# Reading a nanobody interface: replacements against a CdiI immunity protein

The nanobody covered a largely helical surface of its target, a CdiI immunity protein domain-containing protein from Clostridia. There, an exposed tyrosine and several nonpolar side chains lay among acidic residues. All structures and binding outcomes described here were predicted by a model rather than measured.

Target sequence: MDNKHLIKGYDIFVNGEWDLSPFEHLYELACRDVIQEHINDFNETEKEEIKKLDRILIERAPLFYKALKGFLEAEQKNKPKSHWWWYLNEVVEGKLNPQVN

Starting nanobody: EVQLVESGGGVVQPGGSLRLSCAASGSTLSILIMYWYRQAAGIERELIATIIAEDYTHYVDSVKGRFTISRDNSENTMYLQMNSLRAEDTGLYYCAAKTAERGRWVKYWGQGTLVTVSS

Co-folded model of the target and the binder:
Amino acid sequence: MDNKHLIKGYDIFVNGEWDLSPFEHLYELACRDVIQEHINDFNETEKEEIKKLDRILIERAPLFYKALKGFLEAEQKNKPKSHWWWYLNEVVEGKLNPQVN
Amino acid sequence: EVQLVESGGGVVQPGGSLRLSCAASGSTLSILIMYWYRQAAGIERELIATIIAEDYTHYVDSVKGRFTISRDNSENTMYLQMNSLRAEDTGLYYCAAKTAERGRWVKYWGQGTLVTVSS
Repeated sequence: MDNKHLIKGYDIFVNGEWDLSPFEHLYELACRDVIQEHINDFNETEKEEIKKLDRILIERAPLFYKALKGFLEAEQKNKPKSHWWWYLNEVVEGKLNPQVN
Repeated sequence: EVQLVESGGGVVQPGGSLRLSCAASGSTLSILIMYWYRQAAGIERELIATIIAEDYTHYVDSVKGRFTISRDNSENTMYLQMNSLRAEDTGLYYCAAKTAERGRWVKYWGQGTLVTVSS
């Protein structure tokens, strides 16, 4: 998989205007899991871009939590807390401090 | 501009196996996520398996352990290996792919391949 395309996909997810079809975006968020699994395959410029996008997602967490609430909660039983992007409810509530790698 | 063509459907007895293929053409390097869906008669299309990149896979509970999604990037082909088939697996199977293009996600669909599981 091309690292550049993974970052582009995450960028579109994080920065996009959301429509009324939240289930269509569930696996776009899962691209962040793939980025994390292969994080050591990204160069420093790419890692800095991922960090920038992570900060935007954290800032926009209330919007994303509202849009994806039921889907996020369903996925949490299969996701570790280190993958904080699945736990945006806890990020919004201040119960989880995201680790930006 | 991605085109997807499914193949490998057919008639099989319960307990049998089939391997479906989804051949992609066009701008295939931009494909990030690929899916298998199925649709039984009179029912809404159901997502059953997802693959992202090379190794992230996800399955619905009804097929977990029996179906395996995989992807061969050298041939631009995704597969669904279906084992221990049951009558309830009968339906039209669709592949789908998502690309990140021009500031948005774009989803493409195949036309489907029929799987019939019957005695």

Each design was built on the template, meaning the best design up to that point, and compared with it. Numbering runs sequentially along each chain and follows no antibody scheme. Target residues are labelled as such, and all others belong to the binder.

## 1. H58K/R104V

Note on H58K/R104V: predicted binding went down. H58 in CDR2 had hydrogen-bonded to and rested against target Y27, while R104 in CDR3 had only grazed target I12. The variant could not be placed reliably on the target, and neither replacement could be blamed individually.

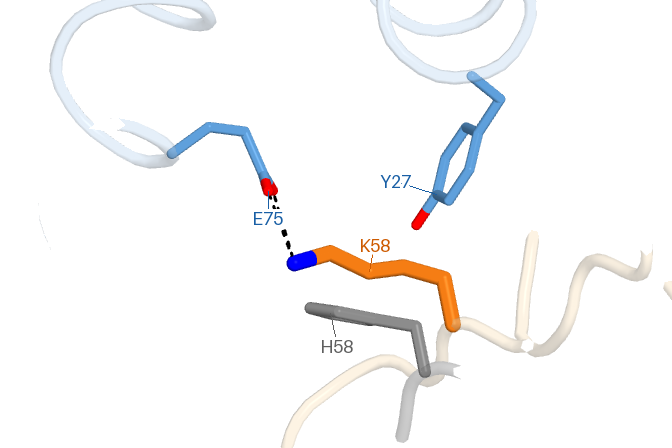
H58K beside target Y27 and E75, with the old side chain gray, the new one orange and target residues blue. The close-ups each come from a single predicted structure, whose polar contacts are dashed; the description keeps to bonds found in a majority of the models.

## 2. H58M

When the binder took on H58M, its modelled engagement with the target was impaired. No dependable binding arrangement emerged. Methionine cannot reproduce the histidine's hydrogen bond to target Y27, which may have mattered in this template.

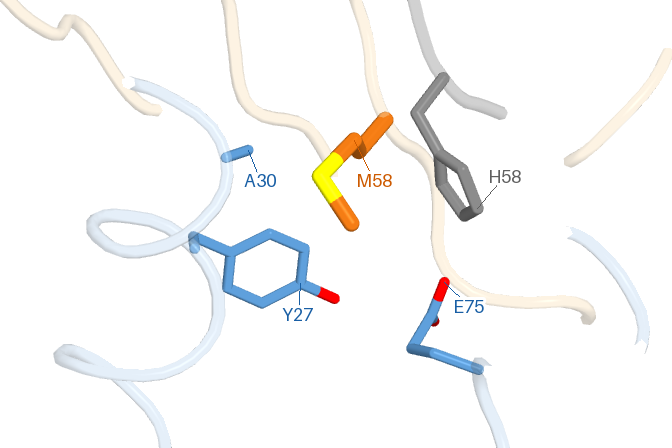
H58M with target Y27, A30 and E75.

## 3. K107H

In the K107H variant, predicted recognition of the target was poorer than in the template. K107 in CDR3 had formed a salt bridge with target E24. Histidine, shorter and mostly uncharged, probably suited that glutamate less well, although its placement was uncertain.

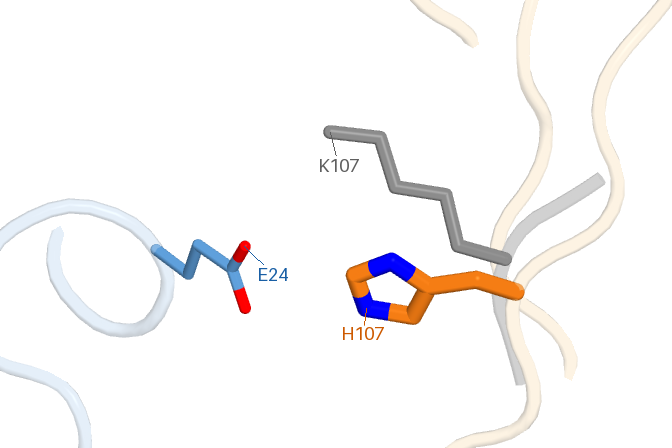
K107H beside target E24.

## 4. W105Y

With W105Y, computed binding went down. W105 in CDR3 had nestled against target G9, I12, E28 and C31, hydrogen-bonding to target E28 and the backbone of target G9. The new contacts were unresolved, but tyrosine's smaller ring probably could not span the same patch.

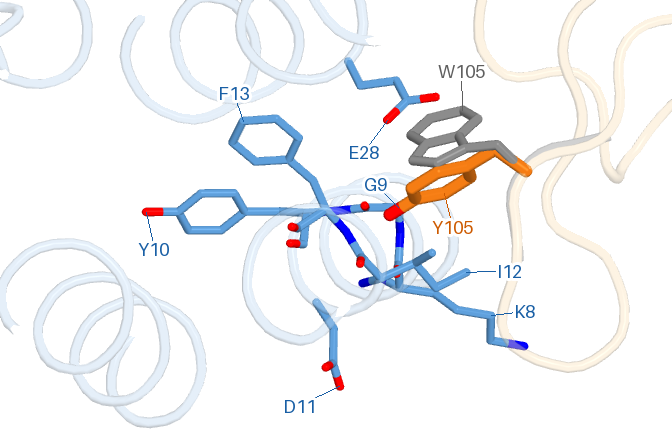
W105Y laid onto the template's pose, with target residues including G9, I12 and E28.

## 5. G103R

Once the binder took on G103R, its predicted engagement was greatly enhanced. G103 in CDR3 had merely brushed target I12. Arginine hydrogen-bonded to the backbone of target N15, and its own backbone bonded to that of target E17.

This attachment to a target loop apparently outweighed the loss of packing between I33 and target C31, and of T50 and H58 against target Y27. The design became the template.

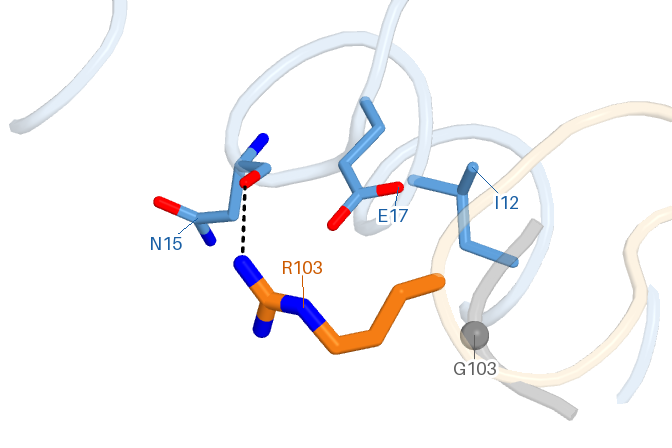
G103R with target I12, N15 and E17.

## 6. W105L

In the W105L variant, modelled recognition was far poorer than in the template, and the complex had no trustworthy geometry. Leucine is hydrophobic but lacks the broad ring that had stretched from target G9 to C31, and its side chain cannot donate a hydrogen bond. Both differences may have contributed.

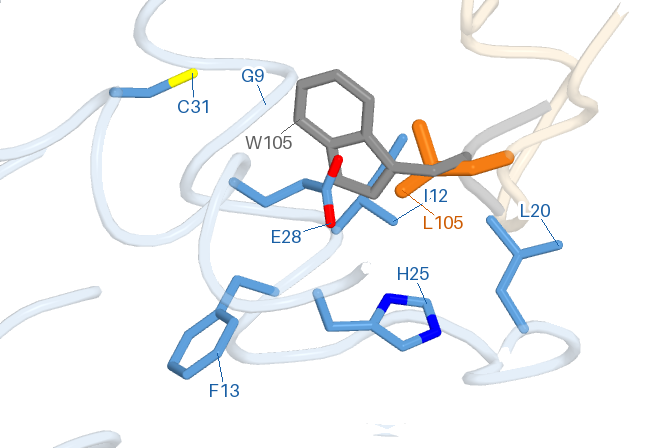
W105L among target residues including G9, I12, E28 and C31.

## 7. I52T/R103T

Note on I52T/R103T: predicted binding fell sharply. I52 in CDR2 had leaned on the nonpolar target residues A30 and V34, and R103 had held the loop at target N15 and E17. Threonine may have been too polar for one site and too short for the other, but the effects could not be separated and the docking was unreliable.

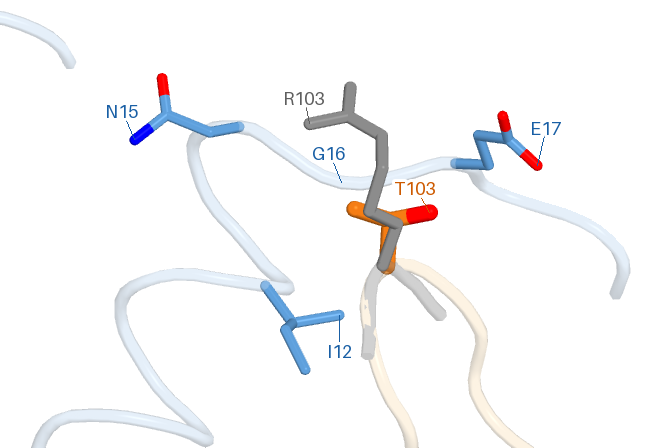
R103T laid onto the template's pose, beside target I12, N15, G16 and E17.

## 8. H58M

When the template carrying R103 took on H58M, its computed engagement was enhanced. Here H58 had no consistent target contact, whereas methionine settled against target Y27. Elsewhere, E54 gained a hydrogen bond to the backbone of target M1, and D61 a salt bridge with target K77. I33 left target Y27, and K98 lost its bridge to target E24.

The same replacement had hurt in design 2, plausibly because histidine then still had a hydrogen bond to lose. This time M58 was carried forward.

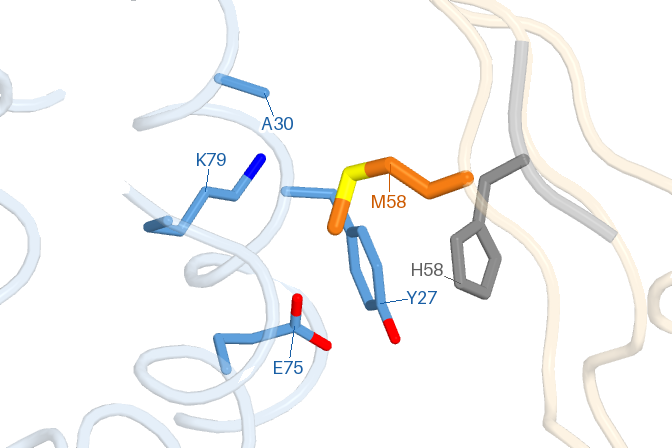
H58M with target Y27, A30, E75 and K79.

## 9. R102K/R103P

In the R102K/R103P variant, predicted recognition was far poorer than in the template. R102 in CDR3 had only skimmed the target, while lysine formed a salt bridge with target D11 and lay against target I12. Proline, however, gave up the hydrogen bonds to target N15 and E17. It has neither a backbone NH nor a polar side chain, and this loss probably outweighed the gains.

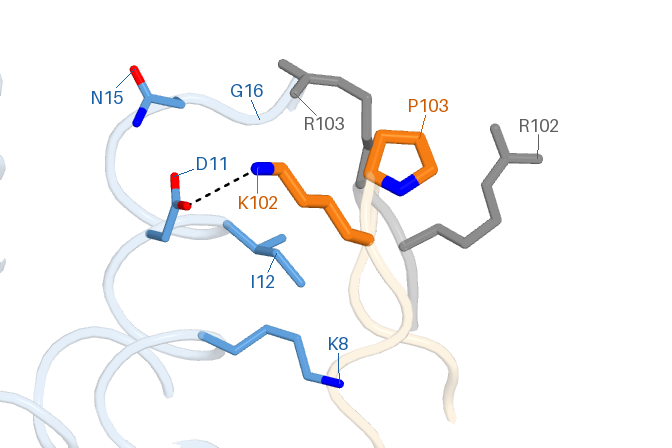
R102K/R103P with target K8, D11, I12, N15 and G16.

## 10. W105L

With W105L in the template carrying M58, modelled binding dropped steeply. Leucine still touched target I12 and E28, but lost the packing against target G9 and C31 and the hydrogen bond to target E28. As in design 6, hydrophobicity alone seemed insufficient.

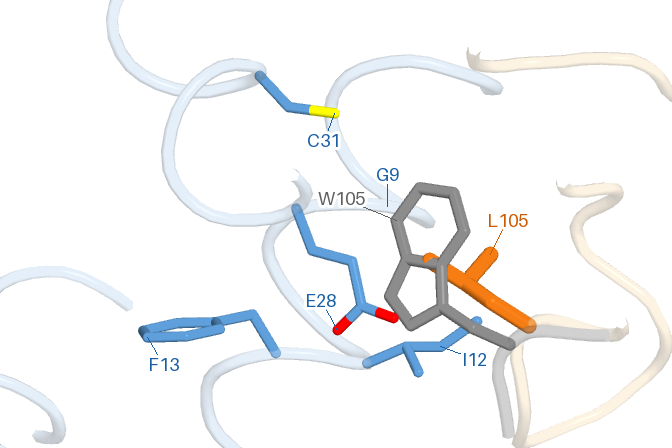
W105L with target G9, I12, F13, E28 and C31.

## 11. E101Y/W105S

When the binder took on E101Y/W105S, its predicted engagement was impaired. E101 in CDR3 had been marginal to the interface, and tyrosine found no lasting partner. Serine kept contact with target I12 and a hydrogen bond to target E28, but lost the rest of the tryptophan's packing.

The setback was smaller than with W105L. New polar contacts from Y37 and K98 to target E24 may have cushioned it.

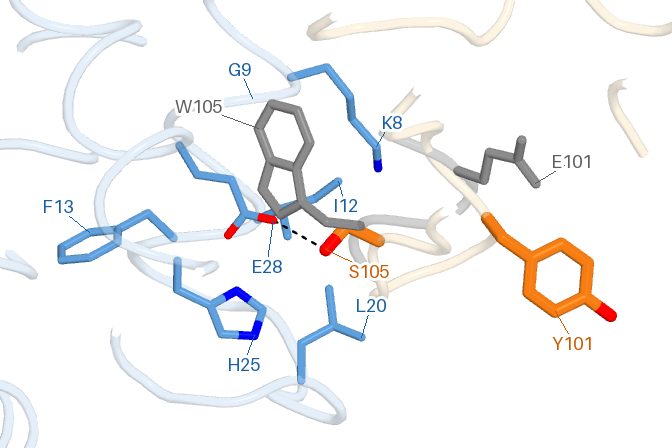
E101Y/W105S with target residues including K8, G9, I12 and E28.

## 12. I31L/E54Y

In the I31L/E54Y variant, computed recognition was far poorer than in the template. Position 31 in CDR1 lost a faint touch on target M1. In CDR2, tyrosine exchanged the glutamate's hydrogen bond to target M1 for one to target N3, and spread over target D2, L6, V34 and H38.

These new contacts did not explain the decline. L32 and A53 parted from target M1, and Y35 from target Y27, suggesting an unfavorable shift in the wider interface.

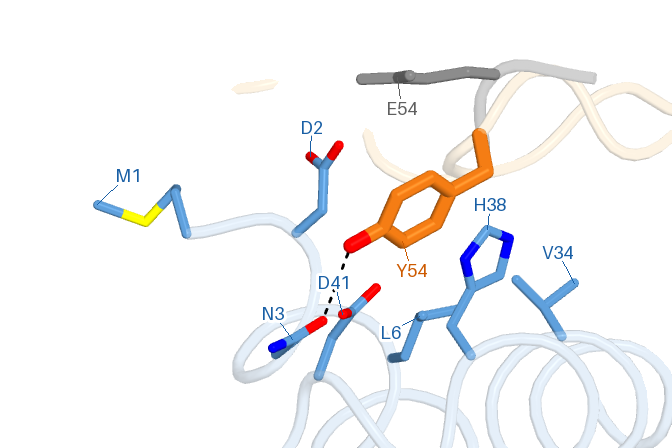
E54Y with target residues including M1, D2, N3 and H38.

## 13. A100V

Note on A100V: predicted binding went down. A100 in CDR3 had sat lightly against target K8, G9 and I12, and valine pressed more fully on target K8 and I12. However, R103 lost its backbone bond to target E17, and R104 its salt bridge with target D19. The branched side chain may have displaced its neighbors in the loop.

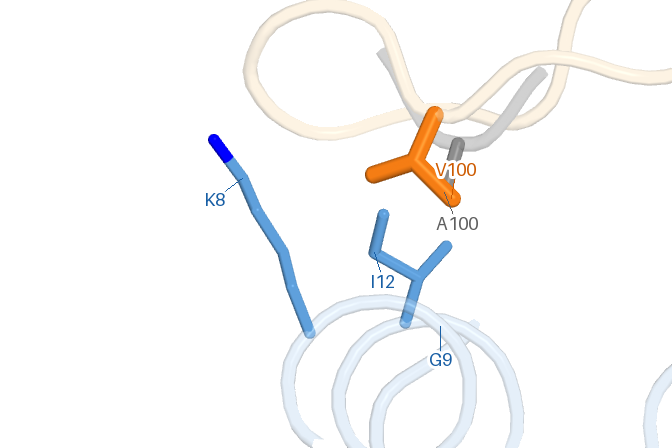
A100V with target K8, G9 and I12.

## 14. Y56V/A100Y

When the binder took on Y56V/A100Y, its modelled engagement was severely impaired, with no convincing fit. Y56 in CDR2 had hydrogen-bonded to target D33 and K79 while covering target D33, V34 and E37. Valine lacks both ring and hydroxyl, and tyrosine at position 100 may have crowded CDR3. Either could have been responsible.

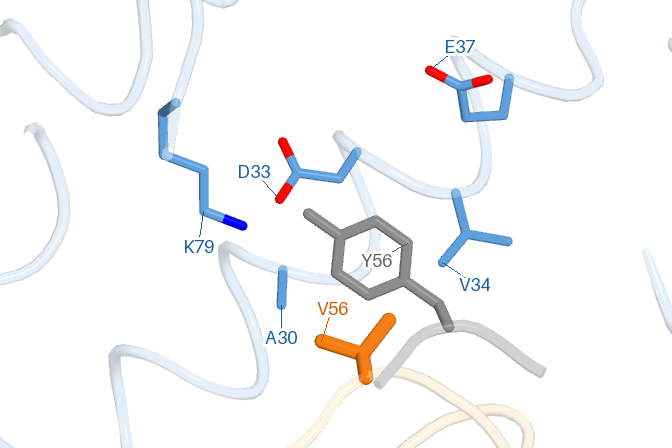
Y56V with target A30, D33, V34, E37 and K79.

## 15. L32Y

In the L32Y variant, predicted recognition was much poorer than in the template. L32 in CDR1 had tucked against target M1 and H5. A larger, stiffer ring may not have fitted there, though the modelled complex was too uncertain to show this.

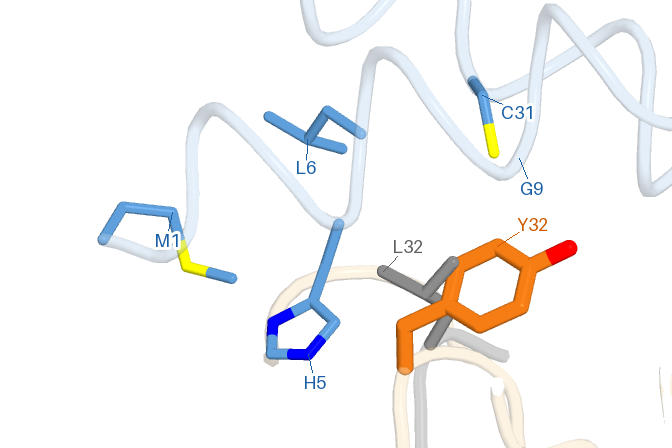
L32Y with target M1, H5, L6, G9 and C31.

## 16. Y56R/R104L

With Y56R/R104L, computed binding fell markedly, and the binder's orientation was unresolved. The pair removed the aromatic ring beside target V34 and the positive charge that had paired with target D19. Position 56 might also have been repelled by target K79, but the individual costs were unknown.

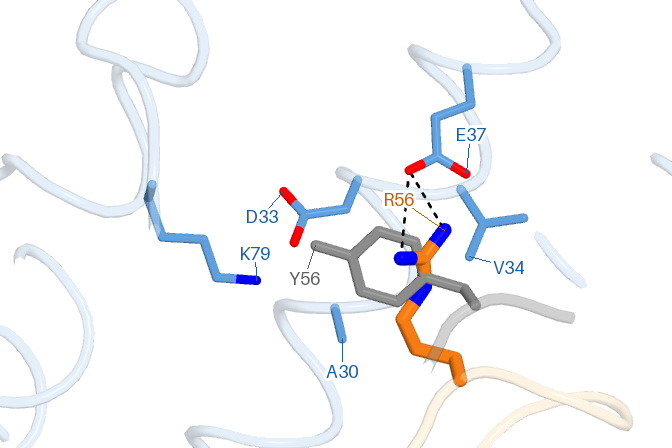
Y56R with target A30, D33, V34, E37 and K79.

## 17. A100P/R102A

When the binder took on A100P/R102A, its predicted engagement was enhanced. Where A100 had made only glancing contact, proline fitted against target H5 and G9. Position 102 stayed peripheral, near target K8 and I12. R103 gained a salt bridge with target E17, the S30 backbone hydrogen-bonded to target H5, and Y56 reached target A30.

Proline may have stiffened CDR3 in a useful shape, although removing R102 could also have helped. Both replacements entered the template.

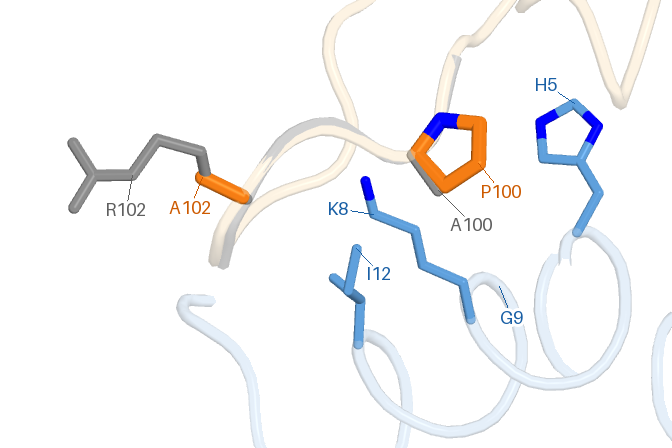
A100P/R102A with target H5, K8, G9 and I12.

## 18. R103N

In the R103N variant, modelled recognition was far poorer than in the template. Arginine had held target E17 through a backbone hydrogen bond, packing and a salt bridge, whereas asparagine only grazed target K8 and I12. The bridge from R104 to target D19 also disappeared. A short, neutral side chain apparently could not secure this acidic loop.

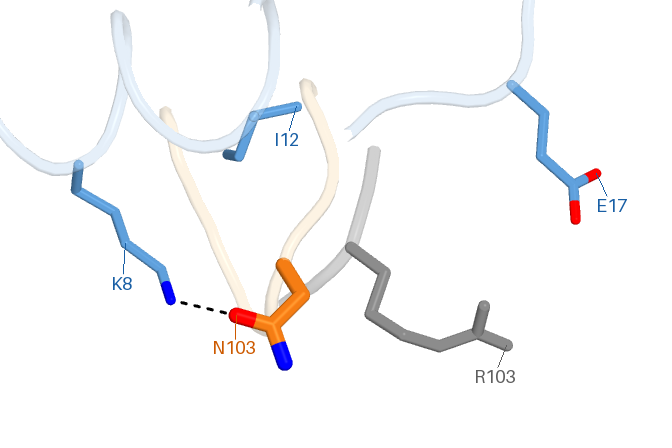
R103N with target K8, I12 and E17.

## 19. R104N

Note on R104N: predicted binding went down. The salt bridge with target D19 gave way to a faint contact with target I12, and S30 lost its hydrogen bond to target H5. The missing charge pair was a likely cause, though the penalty was smaller than at position 103.

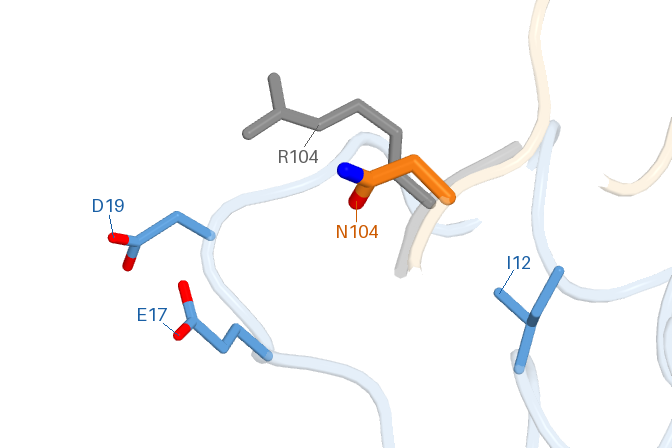
R104N with target I12, E17 and D19.

## The best design and what the target wants

The best design was design 17, carrying H58M/A100P/R102A/G103R. It was predicted to bind far better than the starting nanobody, with a confidently modelled interface.

Final nanobody: EVQLVESGGGVVQPGGSLRLSCAASGSTLSILIMYWYRQAAGIERELIATIIAEDYTMYVDSVKGRFTISRDNSENTMYLQMNSLRAEDTGLYYCAAKTPEARRWVKYWGQGTLVTVSS

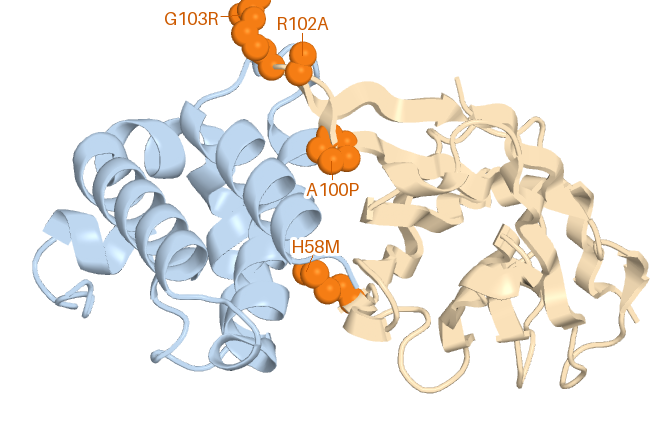
The whole final complex, with the target pale blue, the binder pale orange and side chains that differ from the start as orange spheres.

The predictions favored a CDR3 with tryptophan at 105, covering target G9, I12, E28 and C31, flanked by positive charges: arginine at 103 for target E17, arginine at 104 for target D19 and lysine at 107 for target E24. Proline at 100 and alanine at 102 were favored as a pair.

Outside CDR3, they preferred leucine to tyrosine at 32, and methionine at 58 against target Y27 once R103 was present. Nonpolar I52, hydrogen-bonding E54 and aromatic Y56 also appeared worth keeping, although each was replaced only alongside another residue.

The predictions disfavored shrinking W105, neutralizing the basic residues at 103, 104 and 107, and placing valine at 100. Added local contacts tended not to pay when they came at the expense of the hold on the target's acidic loop.